# Editing a nanobody against a DUF2249 protein

An arginine on a target helix sits in the middle of our binding site, with a glutamate one turn away and leucines nearby. The target is a DUF2249 domain-containing protein from Nitrososphaerota, and the binder is a 122-residue nanobody. Every structure and outcome here comes from computational prediction, with nothing measured at the bench.

Target sequence: MRIVTKESSDILSELKRLVGAYGEILEEYGGFAIKIIDERKFPWPDVCQLLLRLNHEVWIERRGDGLYMVSKPVSD

Starting nanobody: QVQLQESGGGLVQPGGSLRLSCSASGSGLSEYSFGWYRQALGKQRELVANISPFGSTNYIDSVKGRFTISRDNAKNMVYLQMNSLKPEDTAVYFCNARRIVGFGKLKIEEYWGQGTQVTVSS

Predicted starting complex, target first:
């Protein structure tokens, strides 16, 4: 049995584990920008849950090269 | 506490099939992602397939179309169906369970099985 407490670098690893080839993940300004590659297979509920549990604001936006799920830490 | 036990490994000819099973016990099992990892002799352990709590699956490129991960929450079983096996699939296969707990500052709870050997002999 192993319990590991990890910070944001481990969150990137968890996002990669969840997303696989169905999205591309970039770190931006303390949060994430995740390009959606395969909308049907992308794990929308898992990724949203993770980002919201991080206490991030989450939104969807279209950029020049595609659709993104974006998050950033909630600010005061 | 989560305990994992793999089974179903063995020796198989190239092109053959095997089905690995992982029996999970513990509480809150529906909250876990389950994954199959493999470690070939002299190599680092690598993720092969993952299935999320919401049922999303993903695979490494080398096994896509040949391997299928699935879970049966009623029986607390996770499976890896391996078809069209190749010698390069030879490895010890490990079942893994992970969940994220907390808010703001998150923790990762992770558990491993002991592994089951898969050997694909030419």
């Amino acid at each position: 049995m192993r319990i590991v407490t990890k910070e944001s670098s481990d969150i990137l690893s968890e996002l990669k584990r969840l997303v696989g080839a169905y999205g591309e993940i970039l770190e931006e300004y303390g949060g994430f920008a995740i390009k959606i590659i395969d909308e049907r297979k992308f794990p929308w509920p898992d990724v949203c849950q993770l980002l919201l549990r991080l206490n991030h604001e989450v939104w969807i936006e279209r950029r020049g090269d595609g659709l993104y799920m974006v998050s950033k830490p909630v600010s005061d | 506490q989560v305990q994992l036990q793999e089974s179903g490994g063995g020796l198989v000819q190239p092109g053959g099939s095997l089905r690995l099973s992982c029996s999970a016990s513990g509480s809150g099992l529906s909250e876990y992602s389950f994954g199959w990892y493999r470690q070939a002799l002299g190599k680092q352990r690598e993720l092969v397939a993952n299935i999320s709590p919401f049922g999303s699956t993903n695979y490494i490129d080398s096994v896509k179309g040949r391997f299928t991960i699935s879970r049966d929450n009623a029986k607390n079983m996770v499976y890896l169906q391996m078809n069209s096996l190749k010698p390069e699939d030879t490895a010890v296969y490990f079942c893994n369970a992970r969940r994220i707990v907390g808010f703001g500052k998150l923790k990762i709870e992770e558990y491993w099985g002991q592994g089951t050997q898969v050997t694909v002999s030419s």

We number each chain sequentially, without an antibody numbering scheme. The arginine is target R17, and the nanobody meets it with Y37, N50, N96 and R98. On one side, the nanobody's CDR2 loop lies against target Y22, P43, P45 and D46. On the other, CDR3 covers target I11, E14, L50 and R53 and reaches the target's N-terminus.

Each round edits the running best, and edits carry forward only if the variant ranks higher.

## Round 1: F103V

We begin in CDR3, where F103 rests against target R53 and N55. Shrinking it to valine reduces predicted binding. The valine only grazes R53, so the likely loss is the broad face that an aromatic ring offers an arginine. We keep F103.

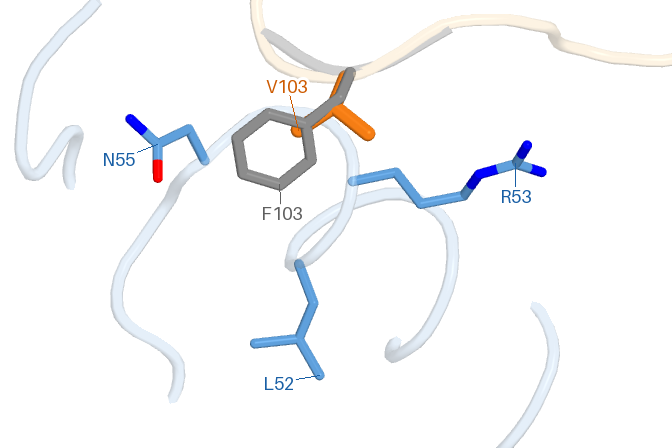
F103V is shown near target L52, R53 and N55, with the old side chain in gray, the new one in orange and target residues in blue. In every panel, a dashed line is a polar contact in that particular model; the text follows the consensus of the predictions, so the two can differ.

## Round 2: I100K/L106V

Both positions are in CDR3. I100 lies against target E14 and L50, its backbone hydrogen-bonded to R53, while L106 nestles among target I11, R53 and L54. The variant ranks lower and is dropped.

V106 keeps the leucine's partners. K100 touches Q49 and L50 but loses E14, and the backbone bond to R53 now comes from binder G102. A charge beside a greasy patch may be costly, as may a shorter side chain at 106, but we cannot separate the two.

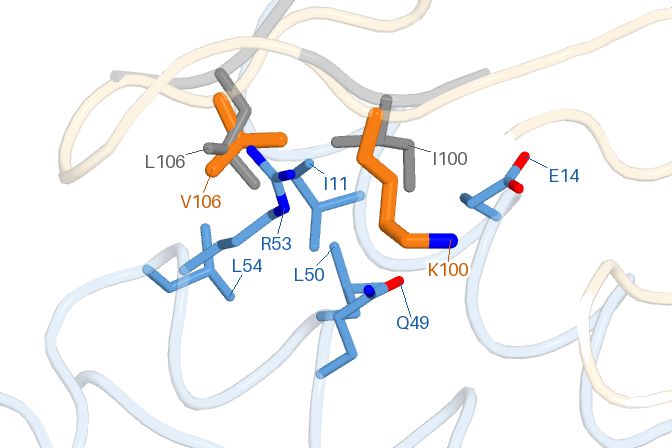
I100K/L106V is shown with target I11, E14, Q49, L50, R53 and L54.

## Round 3: L106F

Now the leucine against target I11, R53 and L54 grows into a phenylalanine. Predicted affinity falls, so L106 stays.

The ring reaches S8, E14 and L50 and retains I11 and L54, but leaves R53. Elsewhere, binder S56 gains a hydrogen bond to target D46, while N58 loses target Y22 and N96 loses its bond to R17. The extra bulk may nudge the whole nanobody out of position.

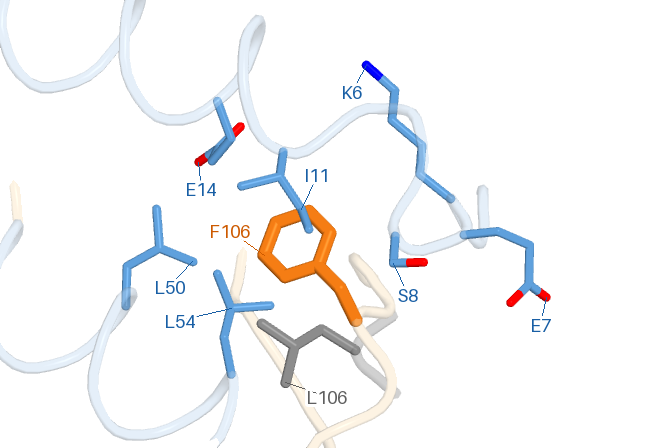
L106F is shown with target S8, I11, E14, L50 and L54.

## Round 4: R98F/G102W

R98, in CDR3, forms a salt bridge with target E14 and lies against R17 despite their like charges. G102 just brushes target R53. With both made aromatic, the design ranks far lower, and we discard it.

The model cannot place this variant with confidence, so we have no new contacts to read. Losing the salt bridge is a plausible cause, and so is forcing tryptophan into a flexible glycine position.

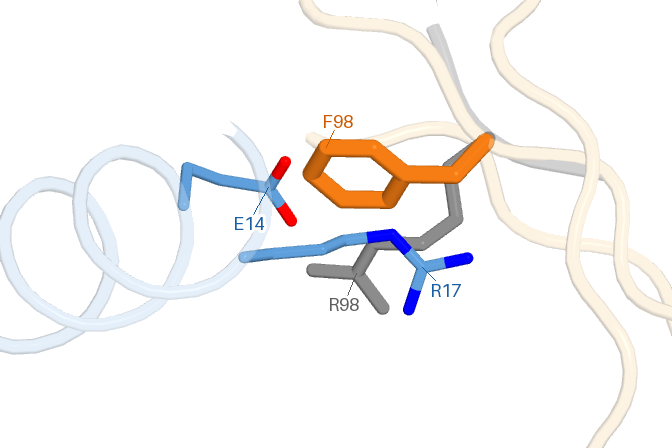
R98F is shown near target E14 and R17, with the variant laid onto the earlier design's pose.

## Round 5: R98Y/E110N

Here tyrosine replaces the arginine that pairs with target E14, and asparagine replaces CDR3's E110, which skims target R2 and I3. Predicted binding is greatly reduced, and neither edit is kept.

Again the pose is uncertain. This variant and the previous one share the loss of R98, which suggests that its pairing with E14 matters, although neither tests that loss alone.

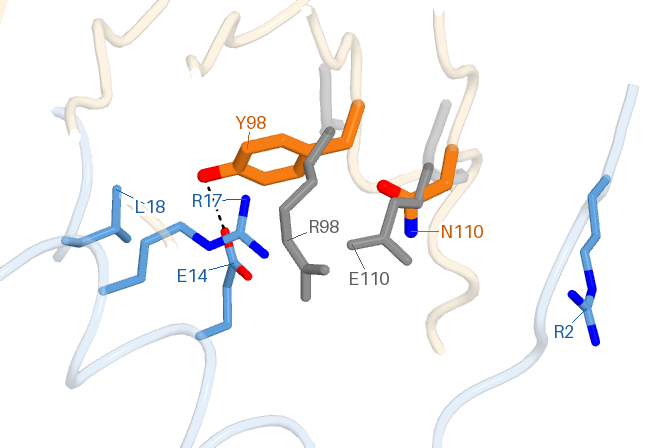
R98Y/E110N is shown with target R2, E14, R17 and L18.

## Round 6: S56G/N58T

Over in CDR2, S56 touches target P43. N58 hydrogen-bonds to the backbone of target R17 and L18 and leans on Y22. With the pair edited, predicted binding is essentially unchanged, and the running best stands.

G56 gives up P43 and scarcely reaches D46. T58 keeps the R17 backbone bond and the Y22 contact, drops L18 and picks up G20. This edge seems tolerant, unless the two effects cancel.

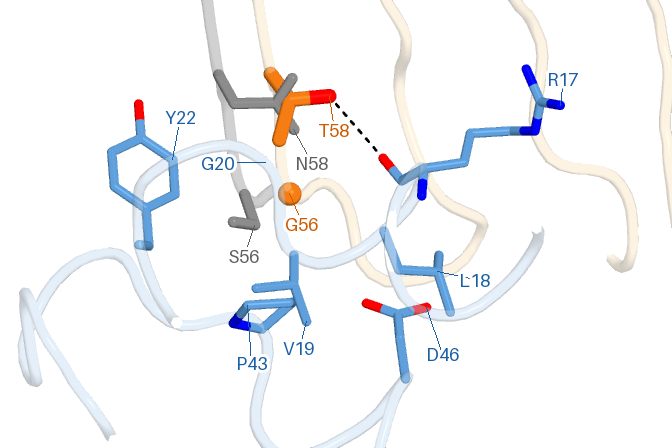
S56G/N58T is shown with target R17, L18, G20, Y22, P43 and D46.

## Round 7: E109Y/Y111N

At the end of CDR3, E109 makes glancing contact with target I3, and Y111 sits against target M1. The edited design ranks higher and becomes the running best.

Y109 still only grazes I3, and N111 hardly meets M1 and R2. The new contacts appear in CDR2, where S52 settles against target D46 and the F54 backbone hydrogen-bonds to it. The local contacts do not explain the gain. Perhaps a looser hold on the target's N-terminus lets the nanobody seat better, but neither edit can take the credit alone.

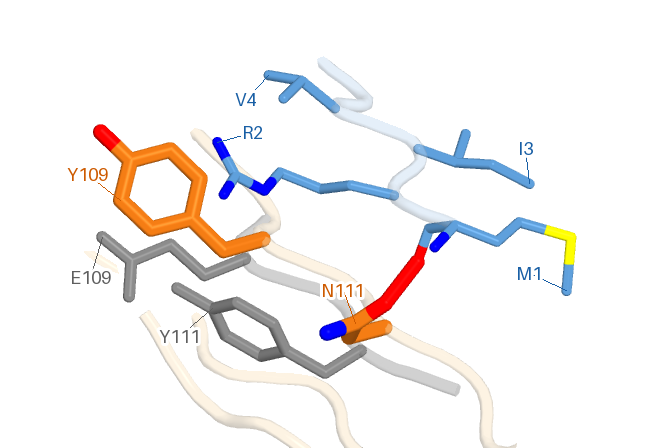
E109Y/Y111N is shown with target M1, R2, I3 and V4.

## Round 8: I100R

We return to I100, with its side chain on target E14 and L50 and its backbone bonded to R53. Arginine here is predicted to impair binding severely, and we retain isoleucine.

R100 still touches E14 and L50 and even forms a salt bridge with E14, but the backbone bond to R53 is gone. As with the earlier lysine, a long, charged side chain seems a poor substitute for a compact hydrophobic one. A new salt bridge need not pay for what it displaces.

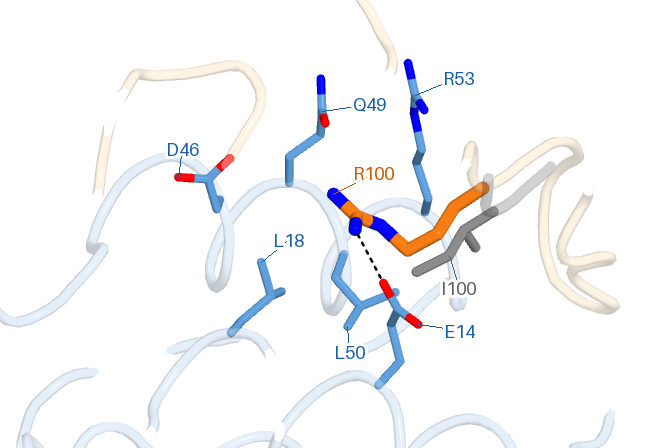
I100R is shown with target E14, L18, D46, Q49, L50 and R53.

## Round 9: G104R

G104 in CDR3 makes a backbone-to-backbone hydrogen bond with target R53. Given an arginine here, the design ranks about the same, so the glycine remains.

The backbone bond survives, and R104 adds contact with target N55 and a salt bridge to D76. Meanwhile, binder S52 loses its packing against D46, and N96 loses its bond to R17. These changes may offset each other, or an exposed salt bridge at the target's tail may be worth little.

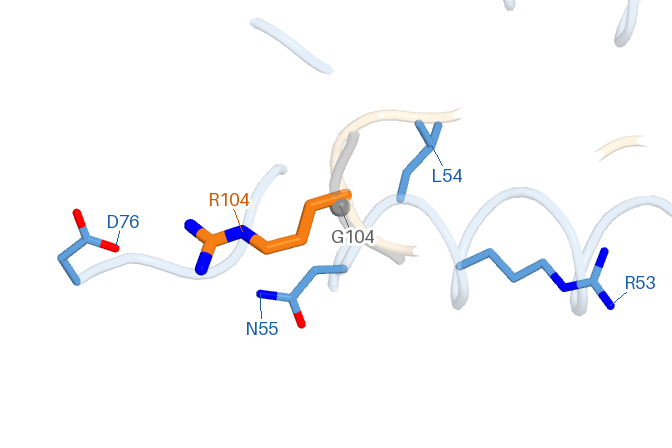
G104R is shown with target R53, L54, N55 and D76.

## Round 10: N50V

N50, in CDR2, both touches target R17 and hydrogen-bonds to it. With valine, predicted affinity rises, and we carry the edit forward.

V50 keeps the packing, while S33 in CDR1 now supplies a hydrogen bond to R17. Arginine has a charged tip on a nonpolar stem, so it may be better served by a hydrophobic neighbor with polar partners close by.

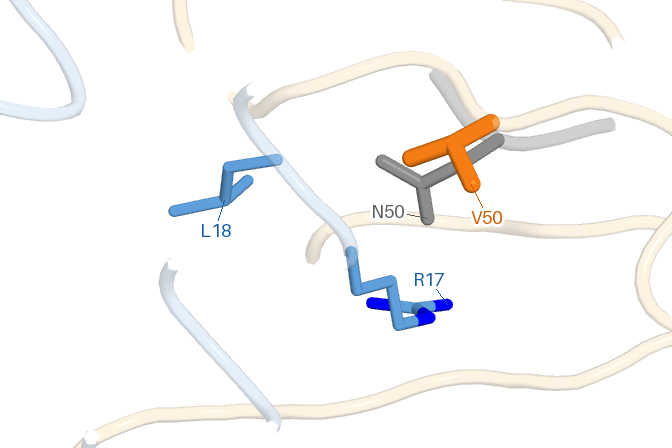
N50V is shown with target R17 and L18.

## Round 11: Y59F

Y59, in CDR2, has no consistent contact with the target. Removing its hydroxyl leaves predicted binding about unchanged. F59 only brushes target Y22, as we might expect at the margin of an interface. The edit is not adopted.

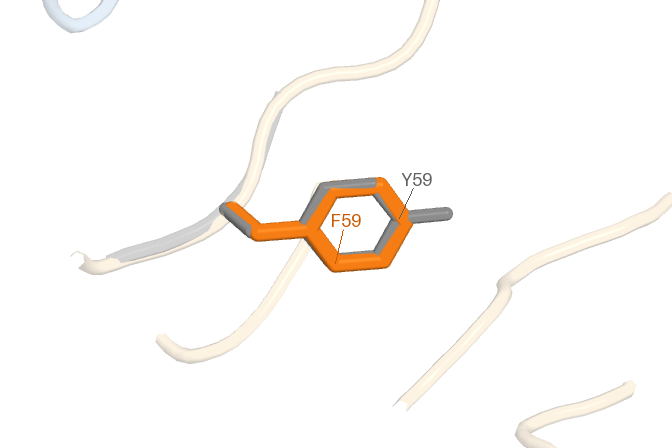
Y59F is shown with no target residue close enough to draw.

## Round 12: S33D/Y59R

S33 hydrogen-bonds to target R17, while Y59 still lacks a steady partner. Together, these edits are predicted to impair binding, and we set them aside.

D33 forms a salt bridge with R17 but also sits near the like charge of target E14. R59 finds no lasting contact. Binder S56 gains a bond to D46, but the S52 packing and F54 backbone bond there disappear, as does a salt bridge from K107 to target E7. Repulsion from E14 is a reasonable suspect, though Y59R may contribute.

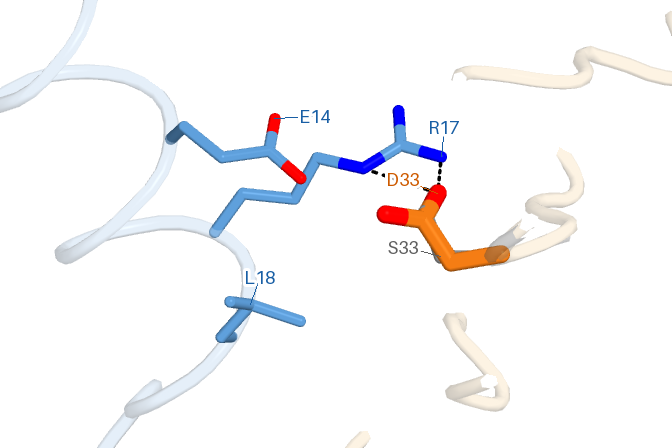
S33D is shown with target E14, R17 and L18.

## Round 13: I108L

In the running best, CDR3's I108 touches target E14 and shares a backbone hydrogen bond with S8. When we swap in its isomer, predicted binding is improved, giving us a new running best.

L108 gives up that bond and lies against D10 and E14. Binder S33 gains a hydrogen bond to E14, R98 packs against E14, and framework L47 reaches R17. Moving the side chain's branch point outward seems to let the nanobody close more snugly around this helix.

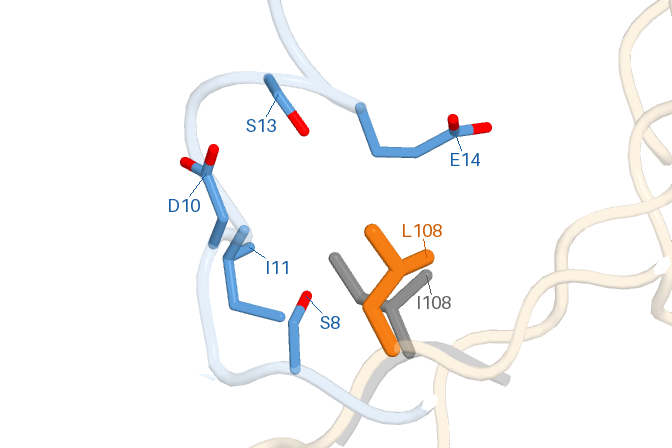
I108L is shown with target S8, D10, I11, S13 and E14.

## Round 14: S52N

S52, in CDR2, sits against target D46 and hydrogen-bonds to it. The asparagine variant ranks far lower, so serine stays.

N52 still touches D46, but it also reaches target L18 and hydrogen-bonds to that backbone instead. Binder T57 loses its backbone bond to Y22, and I100 loses contact with I11. The space probably suits a small hydroxyl, with the longer amide disturbing the fit well beyond its neighbors.

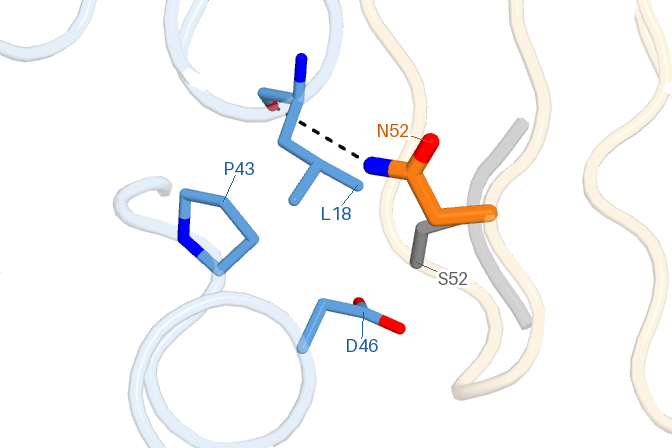
S52N is shown with target L18, P43 and D46.

## Round 15: F54P

F54, in CDR2, covers target P45, D46 and Q49, and its backbone hydrogen-bonds to D46. Proline reduces predicted binding, and we keep the ring.

P54 touches only D46. Binder S52 loses its packing there, T57 its bond to Y22, and N58 its bond to the L18 backbone. Proline has less surface and no backbone NH to donate, which probably loosens the whole loop.

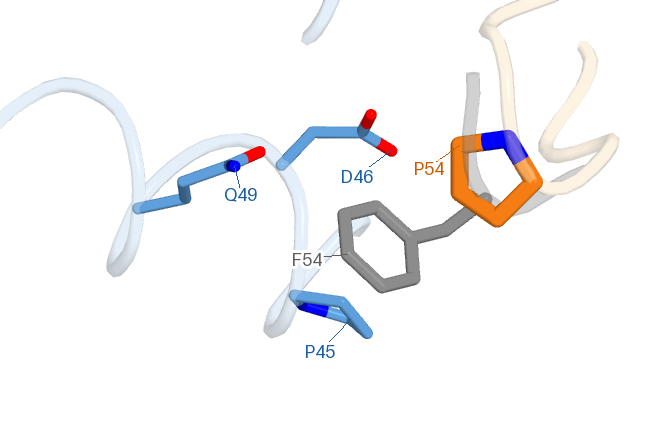
F54P is shown with target P45, D46 and Q49.

## Round 16: L108I/N111Y

These edits restore two starting residues in CDR3. L108 rests on target D10 and E14, while N111 has no stable contact. Predicted affinity falls, and the running best holds.

I108 touches E14 and bonds to the backbone of target V4, and Y111 returns to M1. Binder S33 loses its bond to E14, L47 leaves R17, and F54 loses its backbone bond to D46. Gripping the N-terminus may come at the expense of the central site, though the two reversions are not tested separately.

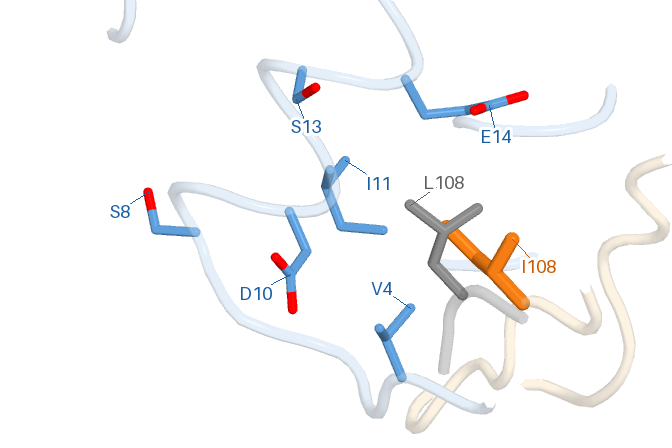
L108I is shown with target V4, S8, D10, I11, S13 and E14.

## What this target wants

The overall best design carries N50V/I108L/E109Y/Y111N. It ranks far higher than the start, and its interface is predicted with confidence.

Final nanobody: QVQLQESGGGLVQPGGSLRLSCSASGSGLSEYSFGWYRQALGKQRELVAVISPFGSTNYIDSVKGRFTISRDNAKNMVYLQMNSLKPEDTAVYFCNARRIVGFGKLKLYENWGQGTQVTVSS

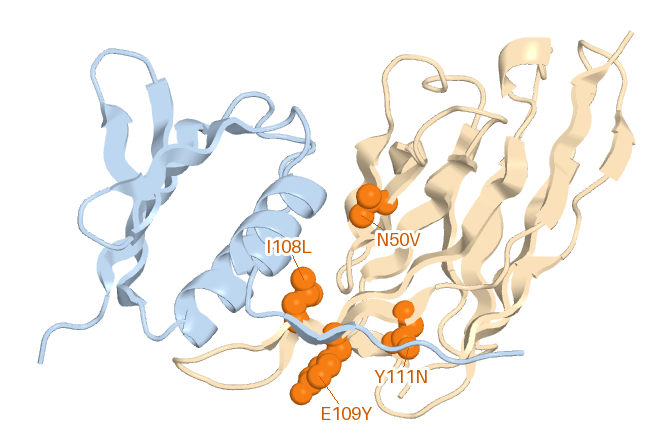
The final complex is shown with the target in pale blue, the binder in pale orange and the side chains that differ from the start as orange spheres.

Around target R17 and E14, the predictions favor a mixed surface. Binder V50, L47 and L108 provide nonpolar packing, S33, Y37 and N96 provide neutral hydrogen bonds, and R98 pairs with E14. Along target I11, L50, R53 and L54, they favor medium-sized hydrophobic residues at binder positions 100 and 106, with an aromatic ring at 103. At target D46, they favor a small serine at binder position 52 and a phenylalanine at 54 whose backbone can donate a hydrogen bond.

The predictions argue against long, positive side chains at binder position 100, extra bulk at 52 or 106, and proline at 54. More tentatively, they discourage an acid at 33 or the loss of R98. Added contacts at the target's termini bring no evident predicted benefit, so the modelled advantage lies in a close fit around R17, E14 and D46.